Q: A tryptophan sits among acidic residues on this target, an acyl carrier protein. The binder is a 65-residue, three-helix minibinder.

Target: MNKSIKDALNILEREYYKIKGSINQYKVREEILNRVEEMKNRSIEKQNIQNNTTKETVLNAFVKIIEDTGYSDTDYEITENMTVLNIKEKFNLDTWDWFDIMVEVSELFDVHLDDELYLDDVVLKDIIEEILKDI

Starting binder: SDDDEDERIYQFATIVVKYTYRNAGGPPTELDIMRALLHYRGRFLSFSRPQRRFIIDVVRRVVLQ

A model of the two together, with the target as the first chain:
């Protein structure tokens, strides 16, 4: 192990112990989000049982996961013509929230999505079309 | 039992940090972390969403200092 990795692992051990002591905030948030996650998984399982994947199916999965992850002041309708940036701004998502959404969706449909599809100027429609192409 | 889950988080964060440093072309970046998590996406998704956010936050704190 080179010196940089060794230093990083020493820092990880120190940071882990700091955060472990204050992890209660994550545990409370975890309980709330686990309930939302269970509702999402039930909806997704139902779609898989129907064994039909359409543009609407993929859009609905994005809508559900975005609404479960983020927060909007109003009931804003998510449409396929929105960019990643539009969605992030409307739902108060940072880049890593969006990363997690994209990874979750990619696993749900068992597809690989190239890094370039994560960019702010990408239109949701184009991501959906890429998913449908690879199914 | 419950300590097992905390240990599973720590072990996975360790794996992600190691991969990030080994595969970075220079000082590691946000993109290097993303690539590491994508490489291990199956294991990453085995964690709940709050745990995944915790993993991301810890790894970023370690790597991007």
């Amino acid at each position: 192990m080179n010196k940089s990795i060794k230093d990083a692992l020493n820092i990880l051990e120190r940071e882990y112990y700091k955060i472990k002591g204050s992890i209660n905030q994550y545990k409370v948030r975890e309980e709330i989000l686990n309930r939302v996650e269970e509702m999402k998984n039930r909806s997704i399982e139902k779609q898989n049982i129907q064994n039909n994947t359409t543009k609407e199916t993929v859009l609905n999965a994005f809508v559900k996961i975005i609404e479960d992850t983020g927060y909007s002041d109003t009931d804003y309708e998510i449409t396929e013509n929105m960019t990643v940036l539009n969605i992030k701004e409307k739902f108060n998502l940072d880049t890593w929230d969006w990363f997690d959404i994209m990874v979750e969706v990619s696993e749900l449909f068992d597809v690989h999505l190239d890094d370039e599809l994560y960019l702010d100027d990408v239109v949701l429609k184009d991501i959906i079309e890429e998913i449908l192409k690879d199914i | 039992s419950d300590d097992d889950e905390d240990e599973r988080i720590y072990q996975f964060a360790t794996i992600v940090v190691k991969y990030t440093y080994r595969n970075a072309g220079g000082p590691p970046t946000e993109l290097d972390i993303m690539r590491a998590l994508l490489h291990y996406r199956g294991r990453f998704l085995s964690f709940s969403r709050p745990q995944r956010r915790f993993i991301i936050d810890v790894v970023r704190r370690v790597v991007l200092q």

What kind of evidence is there?

A: Every structure and binding outcome here is computed rather than measured.

Q: Is R to M at binder position 52 tolerated without loss of affinity?

A: No, predicted affinity drops sharply. R52, on helix 3, forms salt bridges with target D100 and E104. Uncharged methionine cannot, which may explain why no reliable pose emerges.

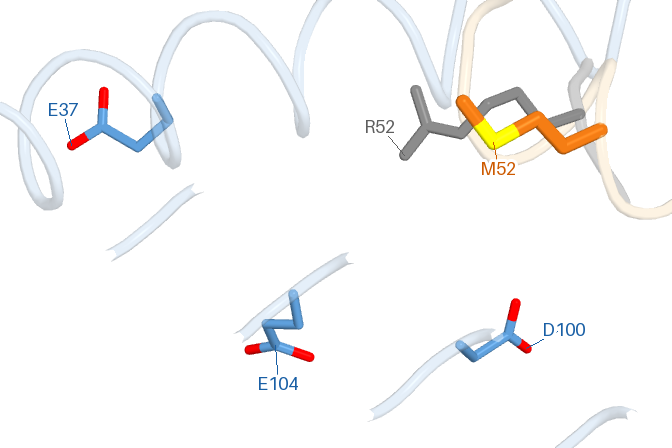
R to M at 52, with the old side chain gray, the new orange, and target E37, D100 and E104 blue. Throughout, dashed lines are the polar contacts of just the one model drawn; a bond that most other predictions lack is treated as absent in the text.

Q: With M to K at position 34 and L to V at 38, is the binder less sticky?

A: No, it is predicted to be stickier, and becomes the running best. Both helix 2 positions still touch target F99, and 34 keeps target W96, probably through lysine's hydrocarbon stem. Binder R41 gains a salt bridge to target D110 and binder R49 reaches target T69, while binder L37 leaves W96. Neither mutation can be credited alone.

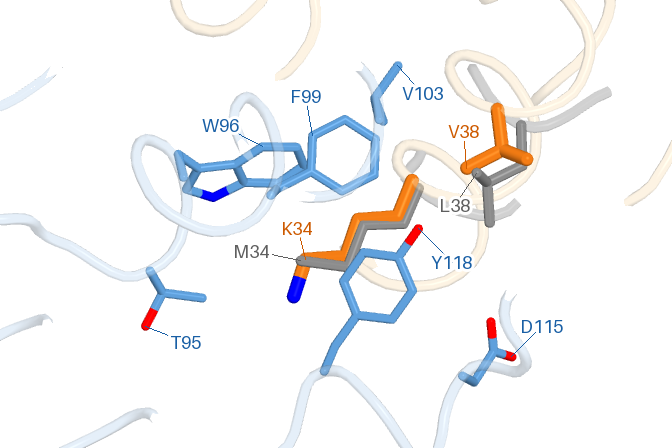
M to K at 34 and L to V at 38, near target W96 and F99.

Q: Do E to N at position 30, I to Y at 33 and F to W at 54 compromise binding?

A: Yes, predicted binding suffers badly, with no dependable pose. E30 hydrogen-bonds to target W96, I33 rests against it, and F54 meets target Y16, I19 and I23. The larger rings may not fit.

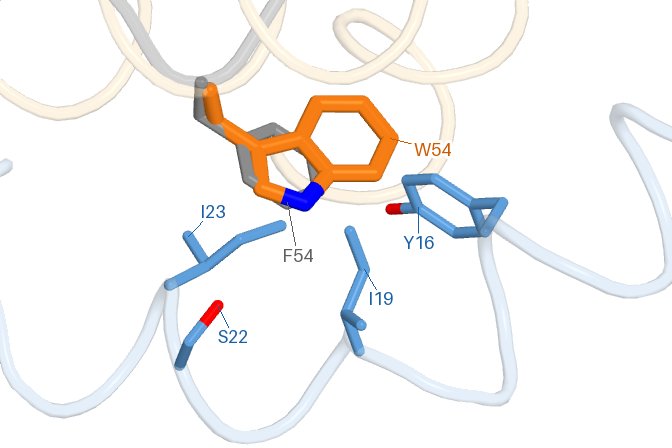
F to W at 54 on the earlier pose, near target Y16, I19 and I23.

Q: Is I to S at position 56 tolerated?

A: No, modelled affinity falls steeply. Serine still touches target W96, but, being small and polar, probably covers the ring less well than isoleucine.

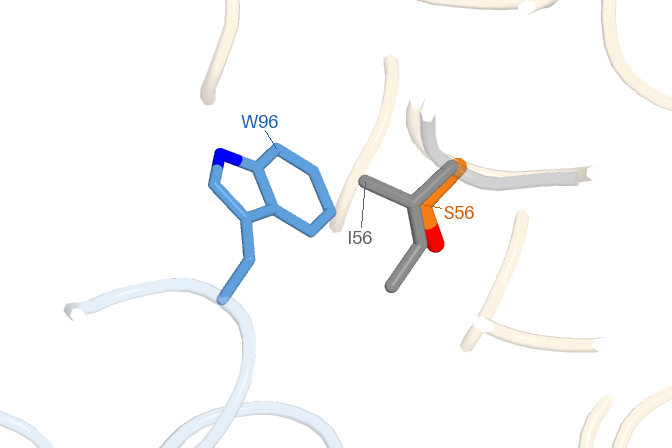
I to S at 56, beside target W96.

Q: Do Y to E at position 10 and V to L at 38 make it less sticky?

A: Yes, in the prediction. Y10, on helix 1, lies against target L12, E13 and Y16, whereas glutamate keeps only Y16. L38 adds target V103, so the lost aromatic packing may outweigh that gain.

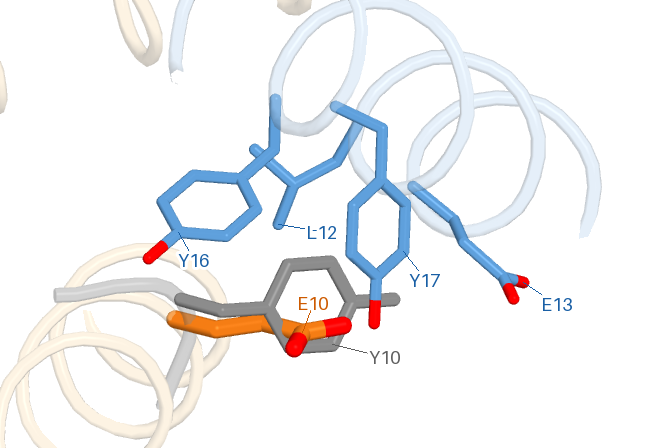
Y to E at 10, near target L12, E13 and Y16.

Q: Do A to K at position 13, Y to K at 21 and R to E at 43 compromise binding?

A: No, predicted binding improves, and this design becomes the running best. The lysines give up contacts with target L12 (from 13) and S4, I5 and A8 (from 21), while 43 has no stable partner either way. The pose shifts, binder D6 and Y10 also let go, and binder L31 meets target D115. Those helix 1 contacts appear dispensable, though their loss hardly explains the gain.

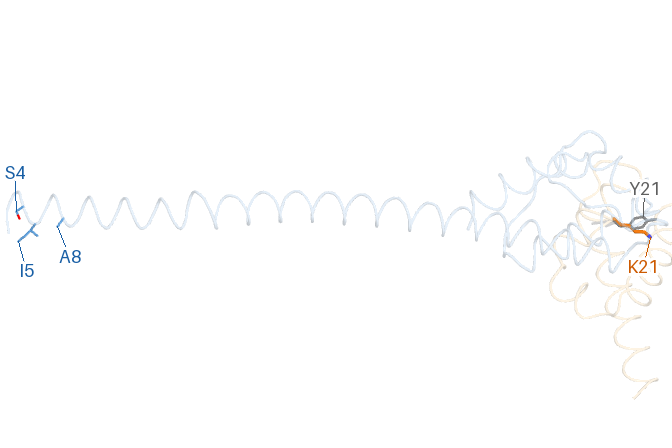
Y to K at 21, with target S4, I5 and A8.

Q: Are L to I at position 37, R to Q at 52 and R to W at 60 tolerated?

A: No, expected affinity is far lower and the pose is uncertain. Beforehand, L37 touches target F99 and R60 target W96. Removing R52's charge beside target D100 and E104 is a likely cause, given the methionine result.

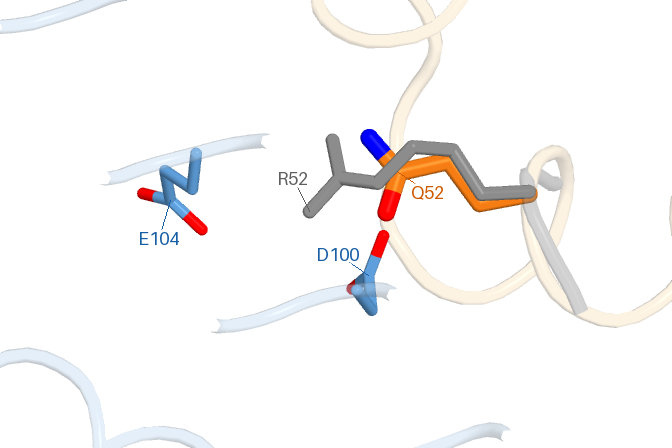
R to Q at 52 on the earlier pose, near target D100 and E104.

Q: Is the binder less sticky with R to I at position 41?

A: Yes, far less by prediction, with no convincing placement. From helix 2, R41 pairs with target E107 and D110 and hydrogen-bonds to target S106 and the V111 backbone. Isoleucine's side chain can do none of this.

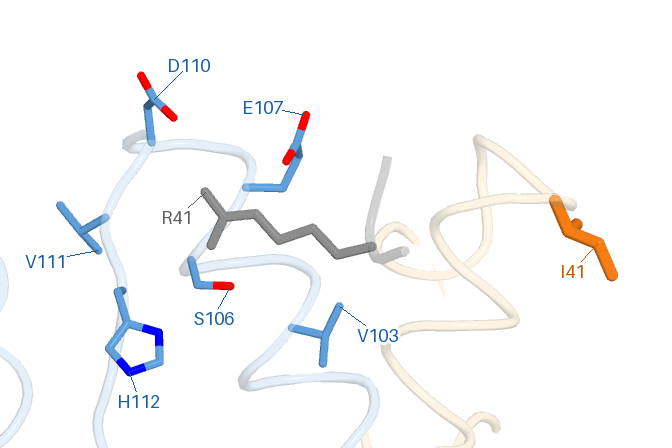
R to I at 41 on the earlier pose, near target S106, E107, D110 and V111.

Q: Do V to M at position 38 and R to H at 60 compromise binding relative to the running best?

A: Yes, computed binding weakens. M38 trades target F99 for M102, V103, S106 and Y118, while H60 only grazes target W96, where arginine lay against it. The new contacts apparently fail to replace those with the aromatic rings.

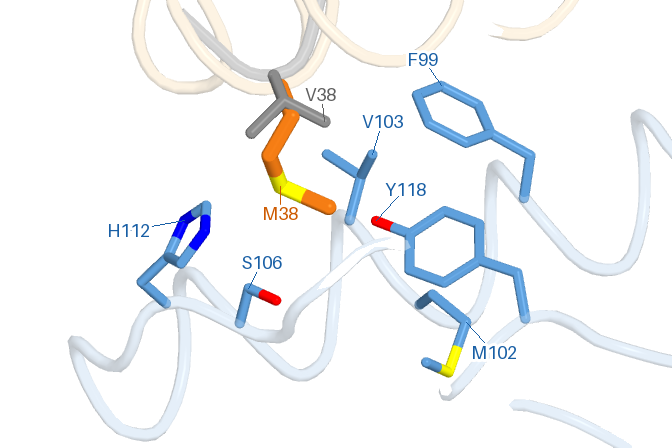
V to M at 38, among target F99, M102, V103, S106 and Y118.

Q: Does affinity survive K to M at position 34 and V to L at 38?

A: No, restoring these starting residues greatly lowers predicted affinity. Contacts with target W96 and F99 persist, but the pose moves: binder R41 loses its bridge to target D110 and packing against E107, and binder L31 leaves target D115. The pair may govern how helix 2 sits.

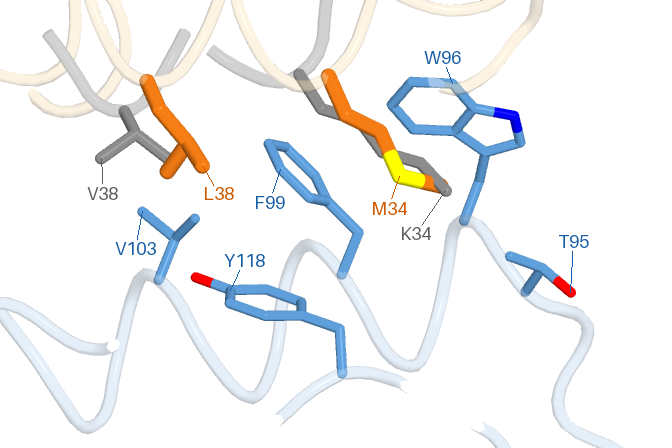
K to M at 34 and V to L at 38, near target W96 and F99.

Q: Do K to H at position 34 and R to Y at 35 reduce stickiness?

A: Yes, the modelled loss is large, and no clear pose remains. K34 lies across target W96 and F99, and R35 forms a salt bridge with target D115 that tyrosine cannot. Either mutation could be responsible.

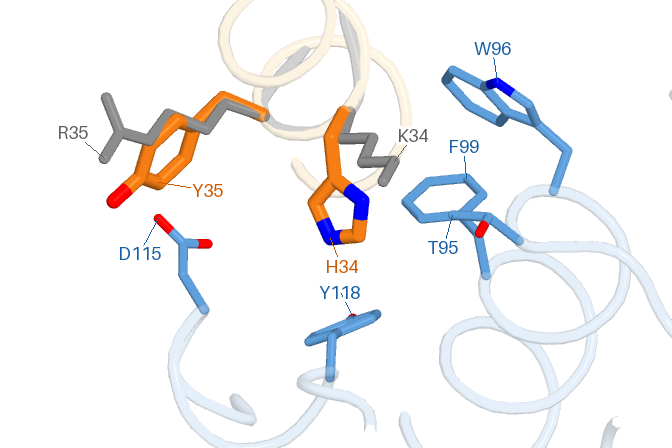
K to H at 34 and R to Y at 35 on the earlier pose, near target W96, F99 and D115.

Q: Does R to M at position 60 compromise binding?

A: No, it improves predicted binding and joins the running best. Both side chains contact target W96 from helix 3, so the partners alone don't explain it. Flexible, nonpolar methionine may suit the ring better.

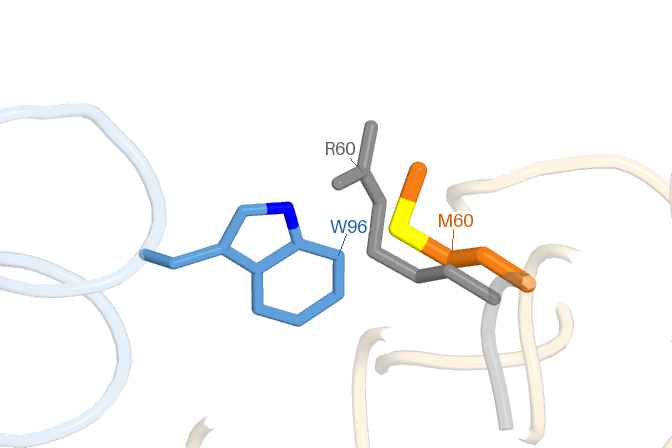
R to M at 60, beside target W96.

Q: Are E to K at position 30, I to F at 33 and G to N at 42 tolerated?

A: No, computed affinity plunges, without a trustworthy pose. I33 only brushes target W96 and G42 has no lasting partner. Losing E30's hydrogen bond to W96 is a plausible cause, as is added bulk.

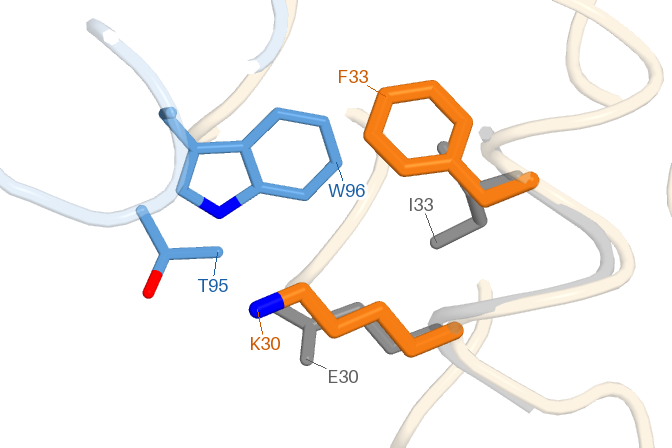
E to K at 30 and I to F at 33 on the earlier pose, near target T95 and W96.

Q: With L to E at position 31 and R to E at 49, is it less sticky?

A: Yes, it is predicted to be much less sticky, and its placement is unresolved. L31 touches target D115, while R49 hydrogen-bonds to target T69 and pairs with E104. Those acidic partners probably repel the glutamates.

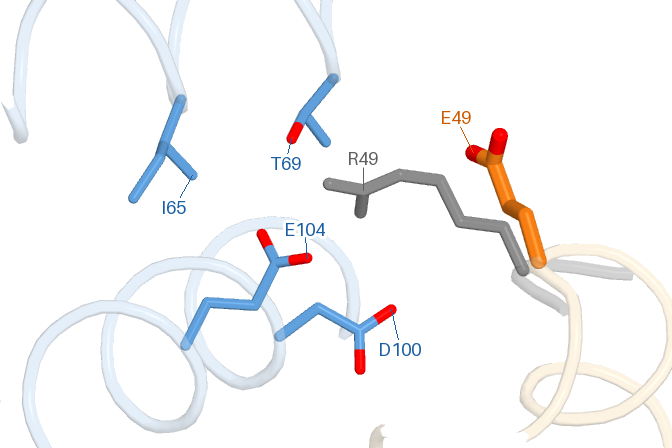
R to E at 49 on the earlier pose, near target T69 and E104.

Q: Do V to I at position 38 and R to N at 53 compromise binding?

A: Yes, severely in the model, which finds no secure pose. V38 touches target F99, and R53 bridges to target D94 and D97. Short, neutral asparagine cannot keep those bridges, though isoleucine's bulk may matter too.

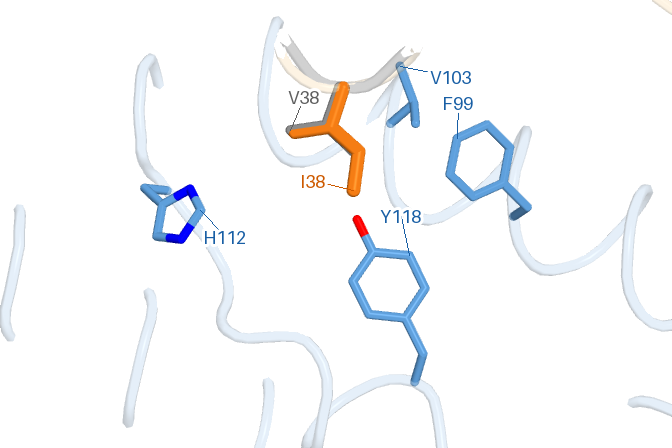
V to I at 38 on the earlier pose, near target F99 and V103.

Q: Is affinity preserved with E to Y at position 30 and R to I at 35?

A: No, it is expected to fall heavily, and the pose is doubtful. The design removes both the carboxylate that hydrogen-bonds to target W96 and the charge that pairs with target D115.

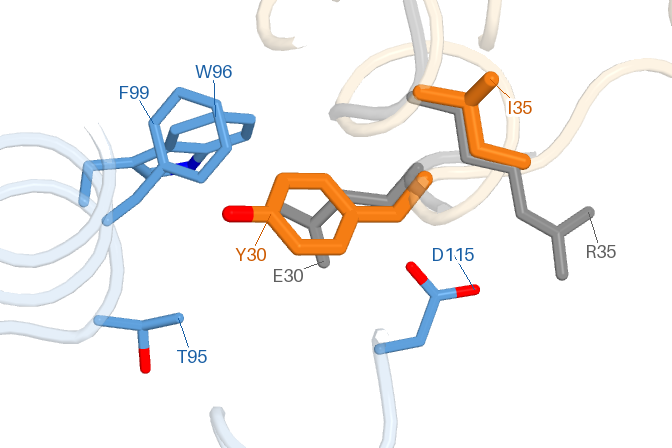
E to Y at 30 and R to I at 35 on the earlier pose, near target W96 and D115.

Q: Do L to I at position 31, K to A at 34 and F to L at 44 make it less sticky?

A: Yes, predicted binding is far weaker, with no settled pose. L31 meets target D115, K34 target W96 and F99, and F44 also F99. Smaller side chains at 34 and 44 probably leave those rings less covered.

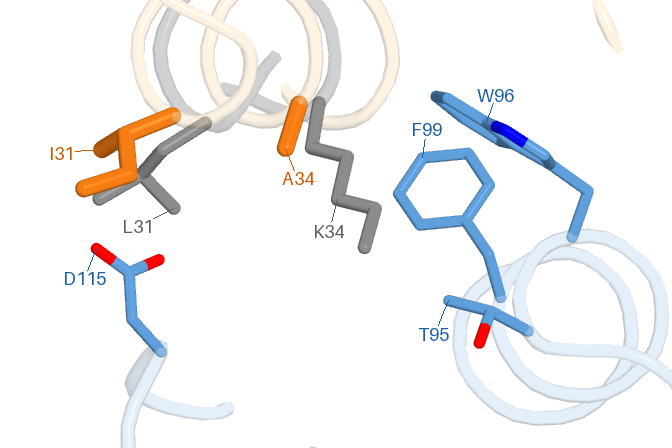
L to I at 31 and K to A at 34 on the earlier pose, near target W96, F99 and D115.

Q: Which design is best overall?

A: The one carrying K13, K21, K34, V38, E43 and M60. It is predicted to bind far better than the start, with a confidently modelled interface on helices 2 and 3.

Final binder: SDDDEDERIYQFKTIVVKYTKRNAGGPPTELDIKRALVHYRGEFLSFSRPQRRFIIDVVMRVVLQ

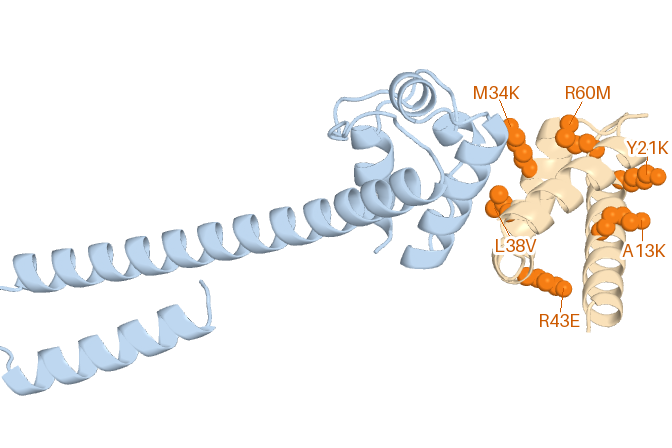
The final complex, with the target pale blue, the binder pale orange and mutated side chains as orange spheres.

Q: What does this target want from a binder?

A: The predictions favor nonpolar cover for its aromatic rings: binder K34, I56 and M60 on target W96, and binder K34, L37, V38 and F44 on target F99. Binder E30 adds a hydrogen bond to W96, and lysine with valine at 34 and 38 is preferred to methionine with leucine.

Around that patch, they favor binder arginines facing target acids: R35 to D115, R41 to E107 and D110, R49 to E104, R52 to D100 and E104, and R53 to D94 and D97. They argue against neutralizing R41 or R52, or making position 56 small and polar. Replacing E30 or the other bridging arginines also looks risky, though that evidence comes only from combined mutations.